# Reading a nanobody interface one step at a time

The target was a DUF3969 family protein from Eubacteriales, or possibly one domain of it. The binder was a nanobody, numbered here sequentially along its chain.

Target sequence: MFMNFLDNIISENEEKILLINIVGVLETLRKGNLSINEAEKFLFSPYFINKLKRGDCNYEIIDILERGCELEDIASLLPQNLEKNIMELKEQALKVIKKYPKFENKFWV

Starting nanobody: QVQLQESGGGLVQPGGSLRLSCAASGSTISKYMTGWYRQPPGKQREWVATILRSGILYYADSVKGRFAISRDNAKNTVYLQMNDLKPEDTAVYYCNAKRGGRNSWGQGTQVTVSS

The predicted pose of the binder on its target:
């Protein structure tokens, strides 16, 4: 399962899948169908980020995840700006996805 | 664990300028949402300005156009440039760093705007 790539060197395909999940989590959060606390348990945790660093994960993904950890603080101090910041982080992730090669045809076969 | 130390406060005439510095140690300041708060005499502490980890800036309405927050990662320091100072800007100014719901505060620096 792609969520169990702890302490392993992460492949480009796995990095692309992680980015797709980040985009999905951010959009679900923006729509109100996921809480910030749930997003922290899923992706935006220092524990998960540190494991990815040990696996030599792309620093651009690490930066996105660390900015995701800021969202609770934004919600607390600047609630009127939360949605804009979620959207900007999602756009950052989408730009990074463009740098990855296309998936192979038989990925799910 | 980040430690914060403010400097640059002092006495200034109305219309004058000051630049406050918040030197960070023990951690890299760019990992934090950082900002400035102030406590006027006899009043509660109030938010002044924030710089996000991303570099996006936010200001309280009372200081927009007069104050500018910035960050110098090489010096591990956050600044507050205060222009066109008014007597109501008189306060102890505090630097704050937030990460994961935790706050770190500096000791404060006094700014006095008086004729």
């Amino acid at each position: 399962m792609f969520m169990n790539f702890l302490d392993n060197i992460i492949s480009e395909n796995e990095e692309k899948i992680l980015l797709i999940n980040i985009v999905g989590v951010l959009e679900t959060l923006r729509k109100g169908n996921l809480s910030i606390n749930e997003a922290e348990k899923f992706l935006f945790s220092p524990y998960f980020i540190n494991k990815l660093k040990r696996g030599d994960c792309n620093y651009e993904i690490i930066d996105i995840l660390e900015r995701g950890c800021e969202l609770e603080d934004i919600a607390s101090l600047l609630p009127q700006n939360l949605e804009k910041n979620i959207m900007e982080l999602k756009e950052q992730a989408l730009k990074v996805i463009k740098k990855y090669p296309k998936f192979e045809n038989k990925f799910w076969v | 664990q980040v430690q914060l130390q403010e400097s640059g406060g002092g006495l200034v005439q109305p219309g004058g300028s000051l630049r406050l510095s918040c030197a960070a140690s023990g951690s890299t300041i760019s990992k934090y949402m950082t900002g400035w708060y102030r406590q006027p005499p006899g009043k509660q502490r109030e938010w002044v300005a924030t710089i996000l980890r991303s570099g996006i800036l936010y200001y309280a309405d009372s200081v927009k156009g007069r104050f500018a927050i910035s960050r110098d990662n090489a010096k591990n320091t956050v600044y507050l440039q205060m222009n066109d100072l008014k007597p109501e800007d008189t306060a102890v100014y505090y630097c704050n760093a937030k990460r994961g719901g935790r706050n770190s505060w500096g000791q404060g620096t006094q700014v006095t705007v008086s004729s």

The site was a mostly helical surface where the target's acidic E70 and D73 lay near its hydrophobic I74, L77 and L78, with the polar N81 and N85 beyond. The nanobody met it with all three CDR loops and framework residue W47.

All structures and binding outcomes here were computational estimates, and none was measured. Each step mutated the best design so far, called the parent, and was judged against it.

## 1. Positions 54 and 98

The mutations were S to L at position 54 in CDR2 and K to H at position 98 in CDR3. S54 had grazed the target's R67, and K98 had packed against its D73.

Taken together, they appeared to strongly disfavor predicted binding, and the parent was kept. The variant could not be placed reliably on the target. Leucine removed a hydroxyl and histidine gave up most of a positive charge beside an acid, but their effects could not be separated.

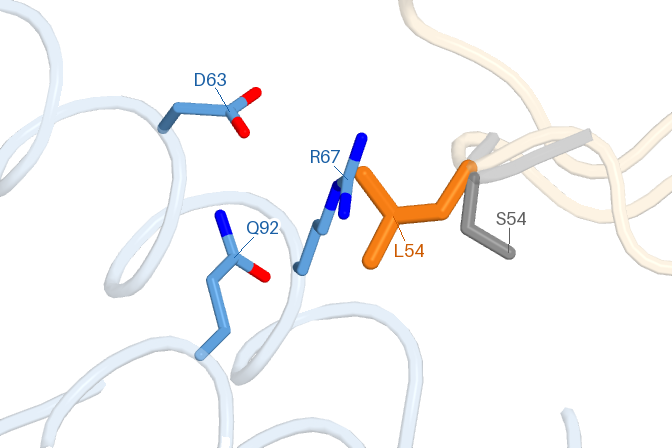
S to L at position 54 (old side chain gray, new orange), overlaid on the parent's pose with target residues D63, R67 and Q92 in blue. Dashes in these pictures mark polar contacts in a single prediction; the text follows the consensus of the predictions, so the two can differ.

## 2. Position 98

The mutation was K to Y at position 98, where lysine had rested against the target's D73.

The change greatly helped predicted binding, and the variant became the parent. Y98 packed against the target's D73, S76 and L77, probably because a broad ring covered the helix better than a thin chain. The binder's R53 also shifted, losing its salt bridge to the target's E66 while gaining one to D73 and a hydrogen bond to the C69 backbone.

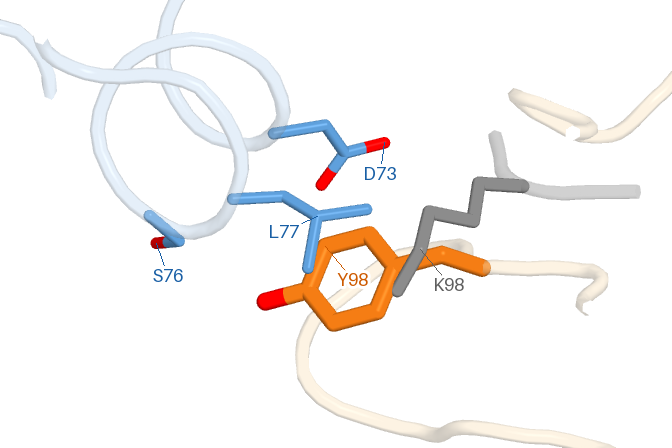
K to Y at position 98, with target residues D73, S76 and L77.

## 3. Position 33

In CDR1, the mutation was M to I at position 33. Methionine had lain across the target's E70, D73, I74 and L77.

With isoleucine in place, the binder was expected to bind about the same, so the parent stayed. I33 reached only the target's D73 and L77, and the hydrogen bonds from binder R53 to target C69 and from binder G100 to target D73 disappeared. The contacts did not explain why these losses cost so little.

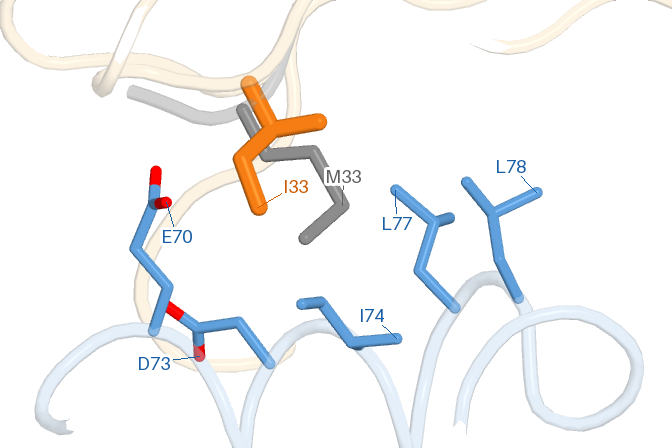
M to I at position 33, with target residues E70, D73, I74, L77 and L78.

## 4. Position 99

This step changed R to K at position 99 in CDR3. Arginine had only brushed the target's D73.

Introducing lysine was predicted to leave binding intact, and the parent was retained. K99 made equally marginal contact. Swapping one positive side chain for another at the edge of the interface presumably changed little.

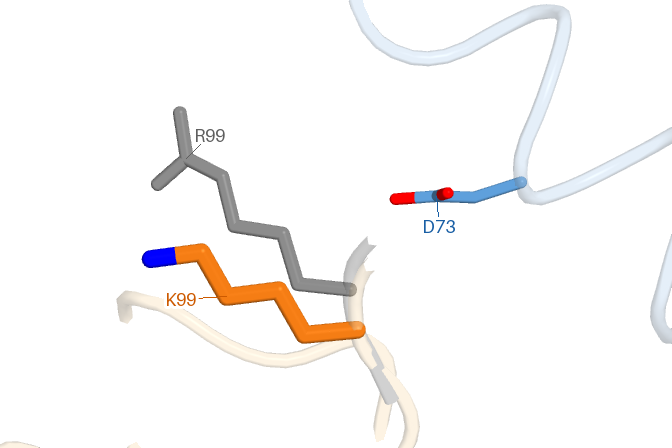
R to K at position 99, with target residue D73.

## 5. Positions 50 and 99

The mutations were T to W at position 50 in CDR2 and R to H at position 99. T50 had packed against the target's L78, while R99 had skimmed its D73.

Predicted binding was, tentatively, much reduced, and both were discarded. No dependable model of the complex emerged. Tryptophan may have been too large for threonine's space, although the histidine could also have contributed.

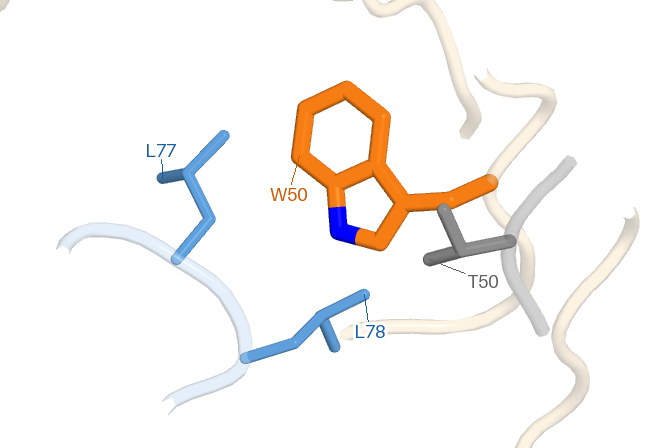
T to W at position 50, with target residues L77 and L78.

## 6. Positions 33 and 50

This step combined M to I at position 33 with T to S at position 50. M33 had touched the target's E70, D73, I74 and L77, and T50 its L78.

Together, the mutations appeared to favor predicted binding, and both passed into the new parent. I33 packed against the target's E70, D73 and L77, and S50 still met L78. The binder's R53 gained a salt bridge to the target's E70 but lost its bond to C69.

Because I33 alone had been neutral in step 3, the gain pointed to serine, either by itself or in concert with isoleucine. Removing threonine's methyl group may have let the surfaces settle together more easily.

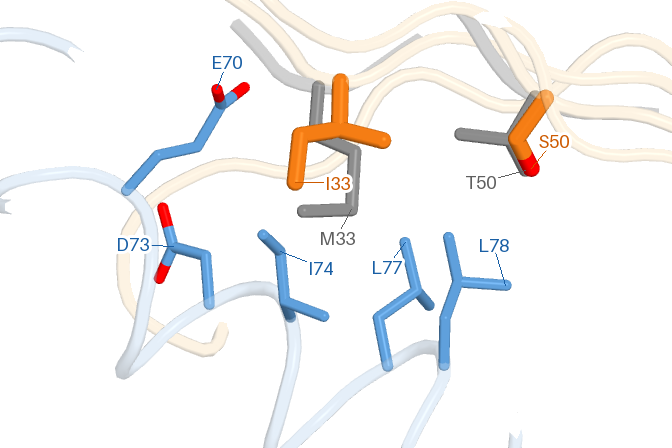
M to I at position 33 and T to S at position 50, with target residues E70, D73, I74, L77 and L78.

## 7. Positions 33 and 58

The mutations were I to F at position 33 and Y to S at position 58 in CDR2. I33 had contacted the target's E70, D73 and L77. Y58 had packed against the target's N81 and hydrogen-bonded to its N85.

The pair badly hurt predicted binding, so the parent stood. The binding mode became too uncertain to read. Phenylalanine may have crowded the helix, or serine may have been too short to replace tyrosine, or both.

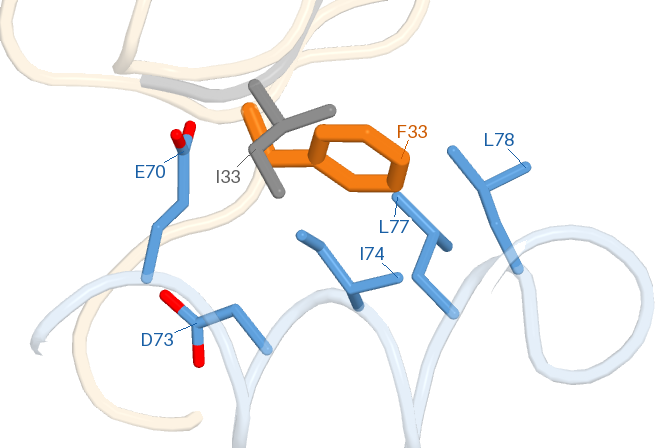
I to F at position 33, overlaid on the parent's pose with target residues E70, D73, I74, L77 and L78.

## 8. Position 101

In CDR3, the mutation was G to H at position 101. Glycine, having no side chain, had made only slight contact with the target's D73.

With histidine there, the model suggested that the binder plausibly bound better, and this became the parent. H101 packed against the target's E72 and hydrogen-bonded to it. Elsewhere, binder Y98 gained a hydrogen bond to target S76, and binder R53 recovered its bond to target C69 while losing the E70 salt bridge. The binder's S50 eased away from target L78.

The likely benefit was a wider interface, since an imidazole ring can donate a hydrogen bond to a carboxylate that glycine left unused.

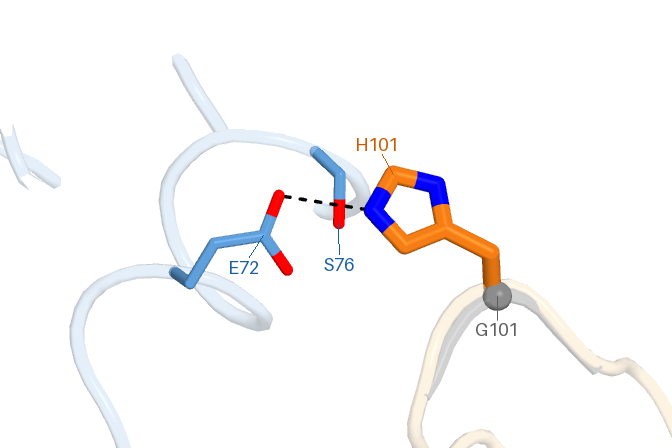
G to H at position 101, with target residues E72 and S76.

## 9. Position 58

The mutation was Y to F at position 58. Tyrosine had leaned on the target's N81 and hydrogen-bonded to its N85.

Introducing phenylalanine was predicted to lower binding sharply, and it was not kept. F58 packed against both asparagines but made no hydrogen bond. Despite a regained salt bridge from binder R53 to target E70, the bonds from binder R53 to target C69 and binder G100 to target D73 were lost. The binder's K64 also approached the target's like-charged K84.

Only a hydroxyl had been removed, which suggested that this group helped hold the whole binder in register.

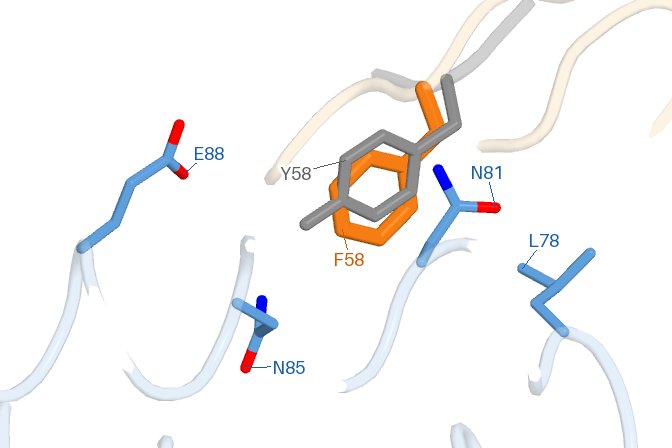
Y to F at position 58, with target residues L78, N81, N85 and E88.

## 10. Positions 50 and 100

The mutations were S to I at position 50 and G to P at position 100 in CDR3. S50 had lightly touched the target's L78, and the G100 backbone had hydrogen-bonded to its D73.

Computed binding was, provisionally, far weaker, leaving the parent unchanged. No trustworthy pose was found. Proline lacks a backbone NH and restricts loop shape, while isoleucine added bulk, so either could have been responsible.

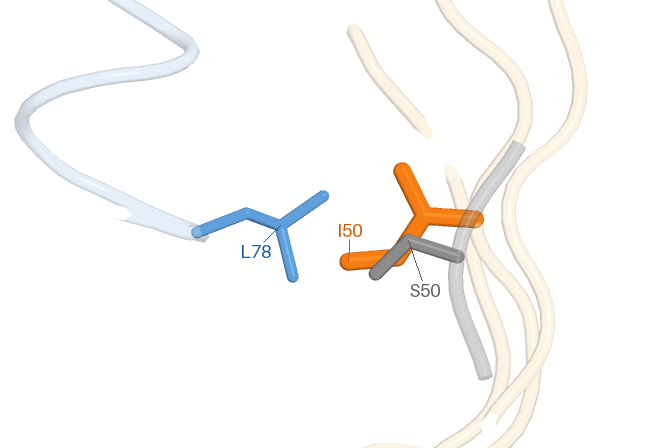
S to I at position 50, with target residue L78.

## 11. Position 50

This step changed S to P at position 50, where serine had scarcely reached the target's L78.

Taken on its own, proline appeared to disfavor predicted binding, and serine stayed. P50 did pack against L78, so the contacts did not account for the decline. Proline may have strained the strand leading into CDR2.

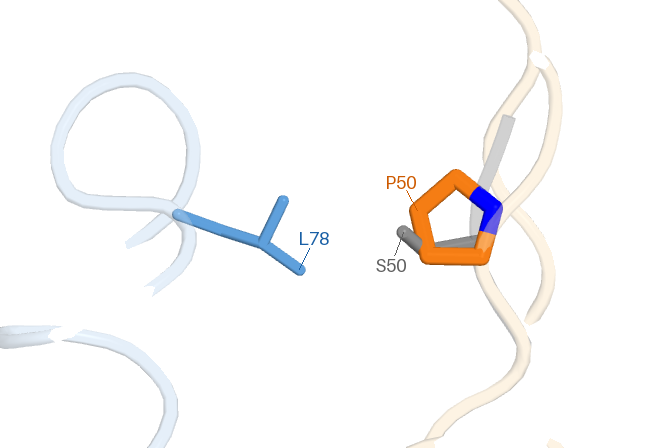
S to P at position 50, with target residue L78.

## 12. Position 33

The mutation was I to W at position 33. Isoleucine had sat against the target's E70, D73 and L77.

The change severely hurt predicted binding and was dropped. The model gave no reliable arrangement of the two proteins. With methionine and isoleucine accepted, but neither variant bearing an aromatic here, the space probably could not hold a large ring.

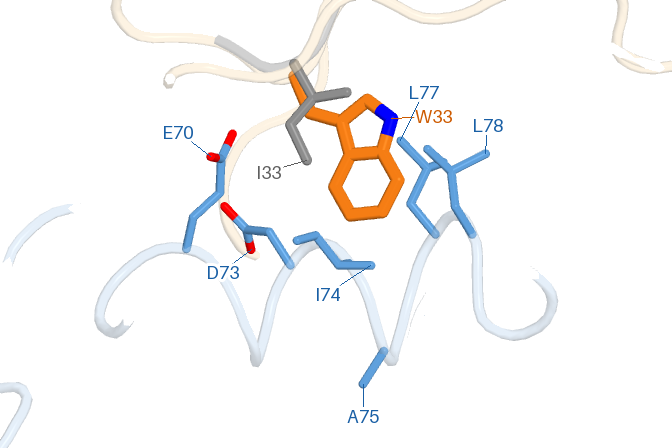
I to W at position 33, overlaid on the parent's pose with target residues E70, D73, I74, A75, L77 and L78.

## 13. Position 58

The mutation was Y to I at position 58, replacing the residue that had spanned the target's N81 and N85.

With isoleucine in place, the binder was expected to bind much worse, and the parent was kept. I58 touched only N81. As in step 9, binder I33 left target E70, the hydrogen bonds to the target's C69 backbone and from binder G100 were lost, and binder K64 neared target K84. The repeated pattern supported an anchoring role for the bond to N85.

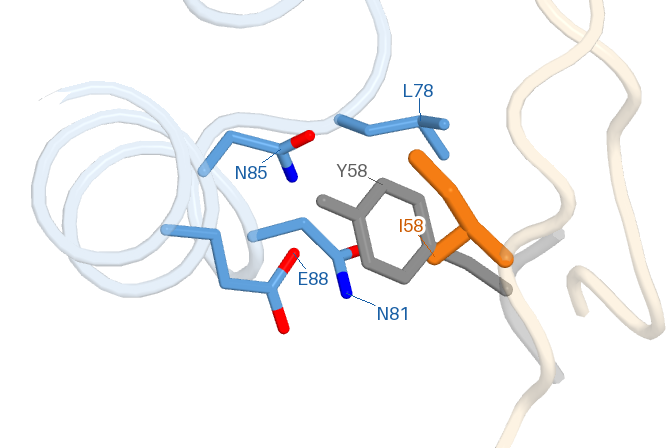
Y to I at position 58, with target residues L78, N81, N85 and E88.

## 14. Positions 53 and 98

The mutations were R to G at position 53 in CDR2 and Y to T at position 98. R53 had engaged the target's C69 and E70 and formed a salt bridge with D73. Y98 had covered the target's D73 and L77 and hydrogen-bonded to S76.

Introducing both was predicted to lower binding greatly, and neither was carried forward. G53 kept only its backbone bond to E70, and T98 touched only L77. The binder's I33, L52 and S54 also lost interactions with the target's E70. Losing charge pairing and ring packing together probably explained the drop, though their shares were unknown.

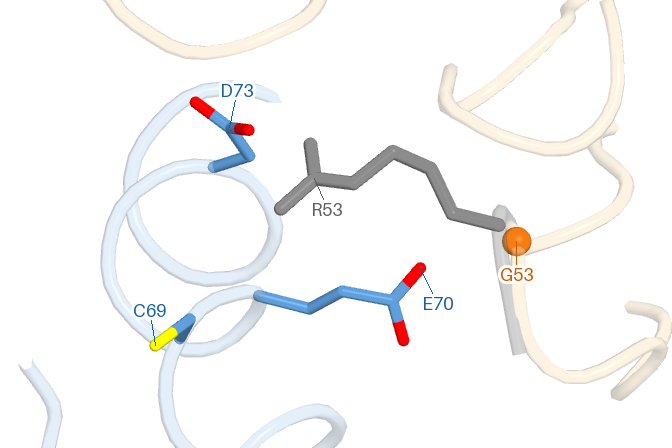
R to G at position 53, with target residues C69, E70 and D73.

## 15. Positions 52 and 56

Both mutations lay in CDR2: L to F at position 52 and I to T at position 56. L52 had packed against the target's E70 and I74, while I56 had grazed its R67 and N85.

Predicted binding was, tentatively, much reduced, and the parent remained. F52 touched the target's E70, D73, I74 and L78, while T56 stayed peripheral. However, the binder's I33 and R53 stopped packing against E70, and R53 lost its bond to C69. The ring may have gained contacts by displacing its neighbors, but neither mutation was tested alone.

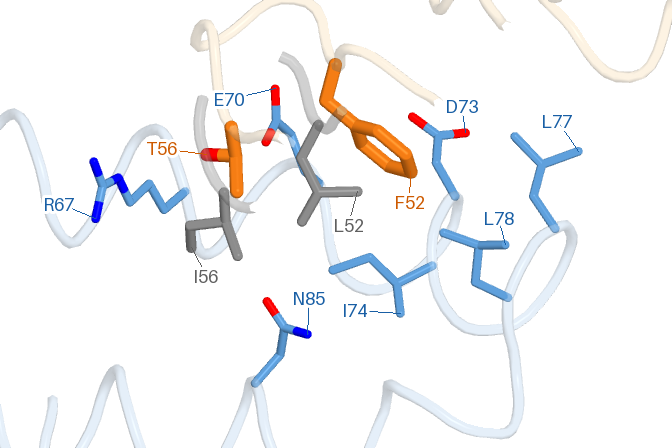
L to F at position 52 and I to T at position 56, with target residues R67, E70, D73, I74, L77, L78 and N85.

## 16. Positions 58 and 100

The mutations were Y to P at position 58 and G to F at position 100. Y58 had contacted the target's N81 and N85, and the G100 backbone had bonded to its D73.

Taken together, they appeared to strongly disfavor predicted binding, and the parent was retained. The complex could not be modelled with confidence. Losing tyrosine might have sufficed, given steps 9 and 13, so the effect of F100 remained unknown.

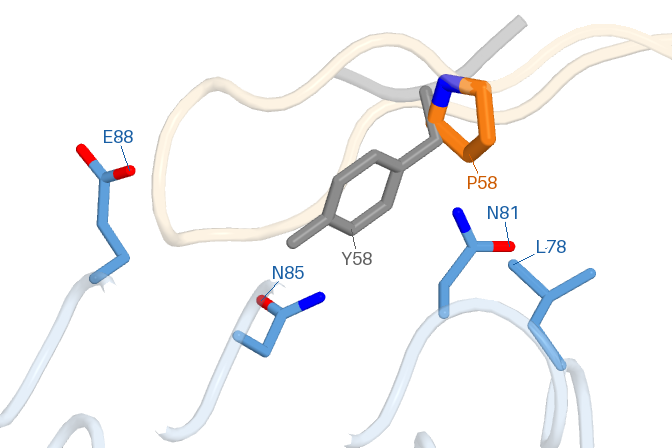
Y to P at position 58, with target residues L78, N81, N85 and E88.

## What this target wanted from a binder

The best design came from step 8 and carried M to I at position 33, T to S at position 50, K to Y at position 98 and G to H at position 101. Its interface was confidently modelled, and its predicted binding was far better than the starting nanobody's.

Final nanobody: QVQLQESGGGLVQPGGSLRLSCAASGSTISKYITGWYRQPPGKQREWVASILRSGILYYADSVKGRFAISRDNAKNTVYLQMNDLKPEDTAVYYCNAYRGHRNSWGQGTQVTVSS

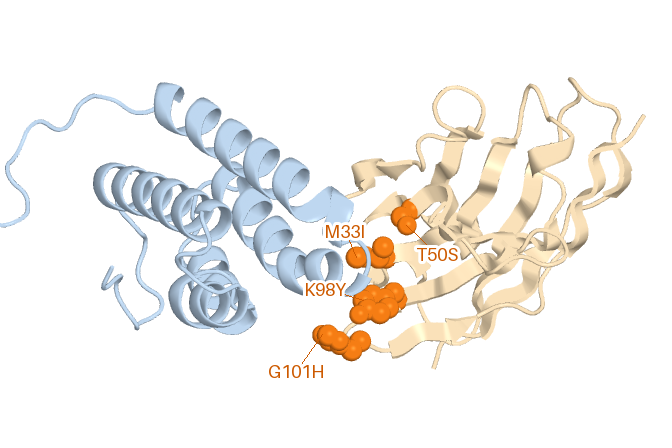
The whole final complex, with the target pale blue, the binder pale orange and side chains that differ from the start as orange spheres.

The predictions favored tyrosine at binder position 98, lying across the target's D73 and L77 and bonding to S76, and tyrosine at position 58, with its hydroxyl available to the target's N85. The target's acids were met by charged or polar partners: binder R53 and the G100 backbone for D73, binder S54 for E70, and binder H101 for E72.

Around the target's hydrophobic I74, L77 and L78, the favored binder had aliphatic I33 and L52, a small serine at position 50, and framework W47. Position 99 accepted arginine or lysine.

The predictions argued against a large ring at binder position 33, proline at 50, and giving up tyrosine at 58. Added bulk at 50 or 52, and replacing R53, S54 or G100, also looked risky, although those mutations were only tested in pairs.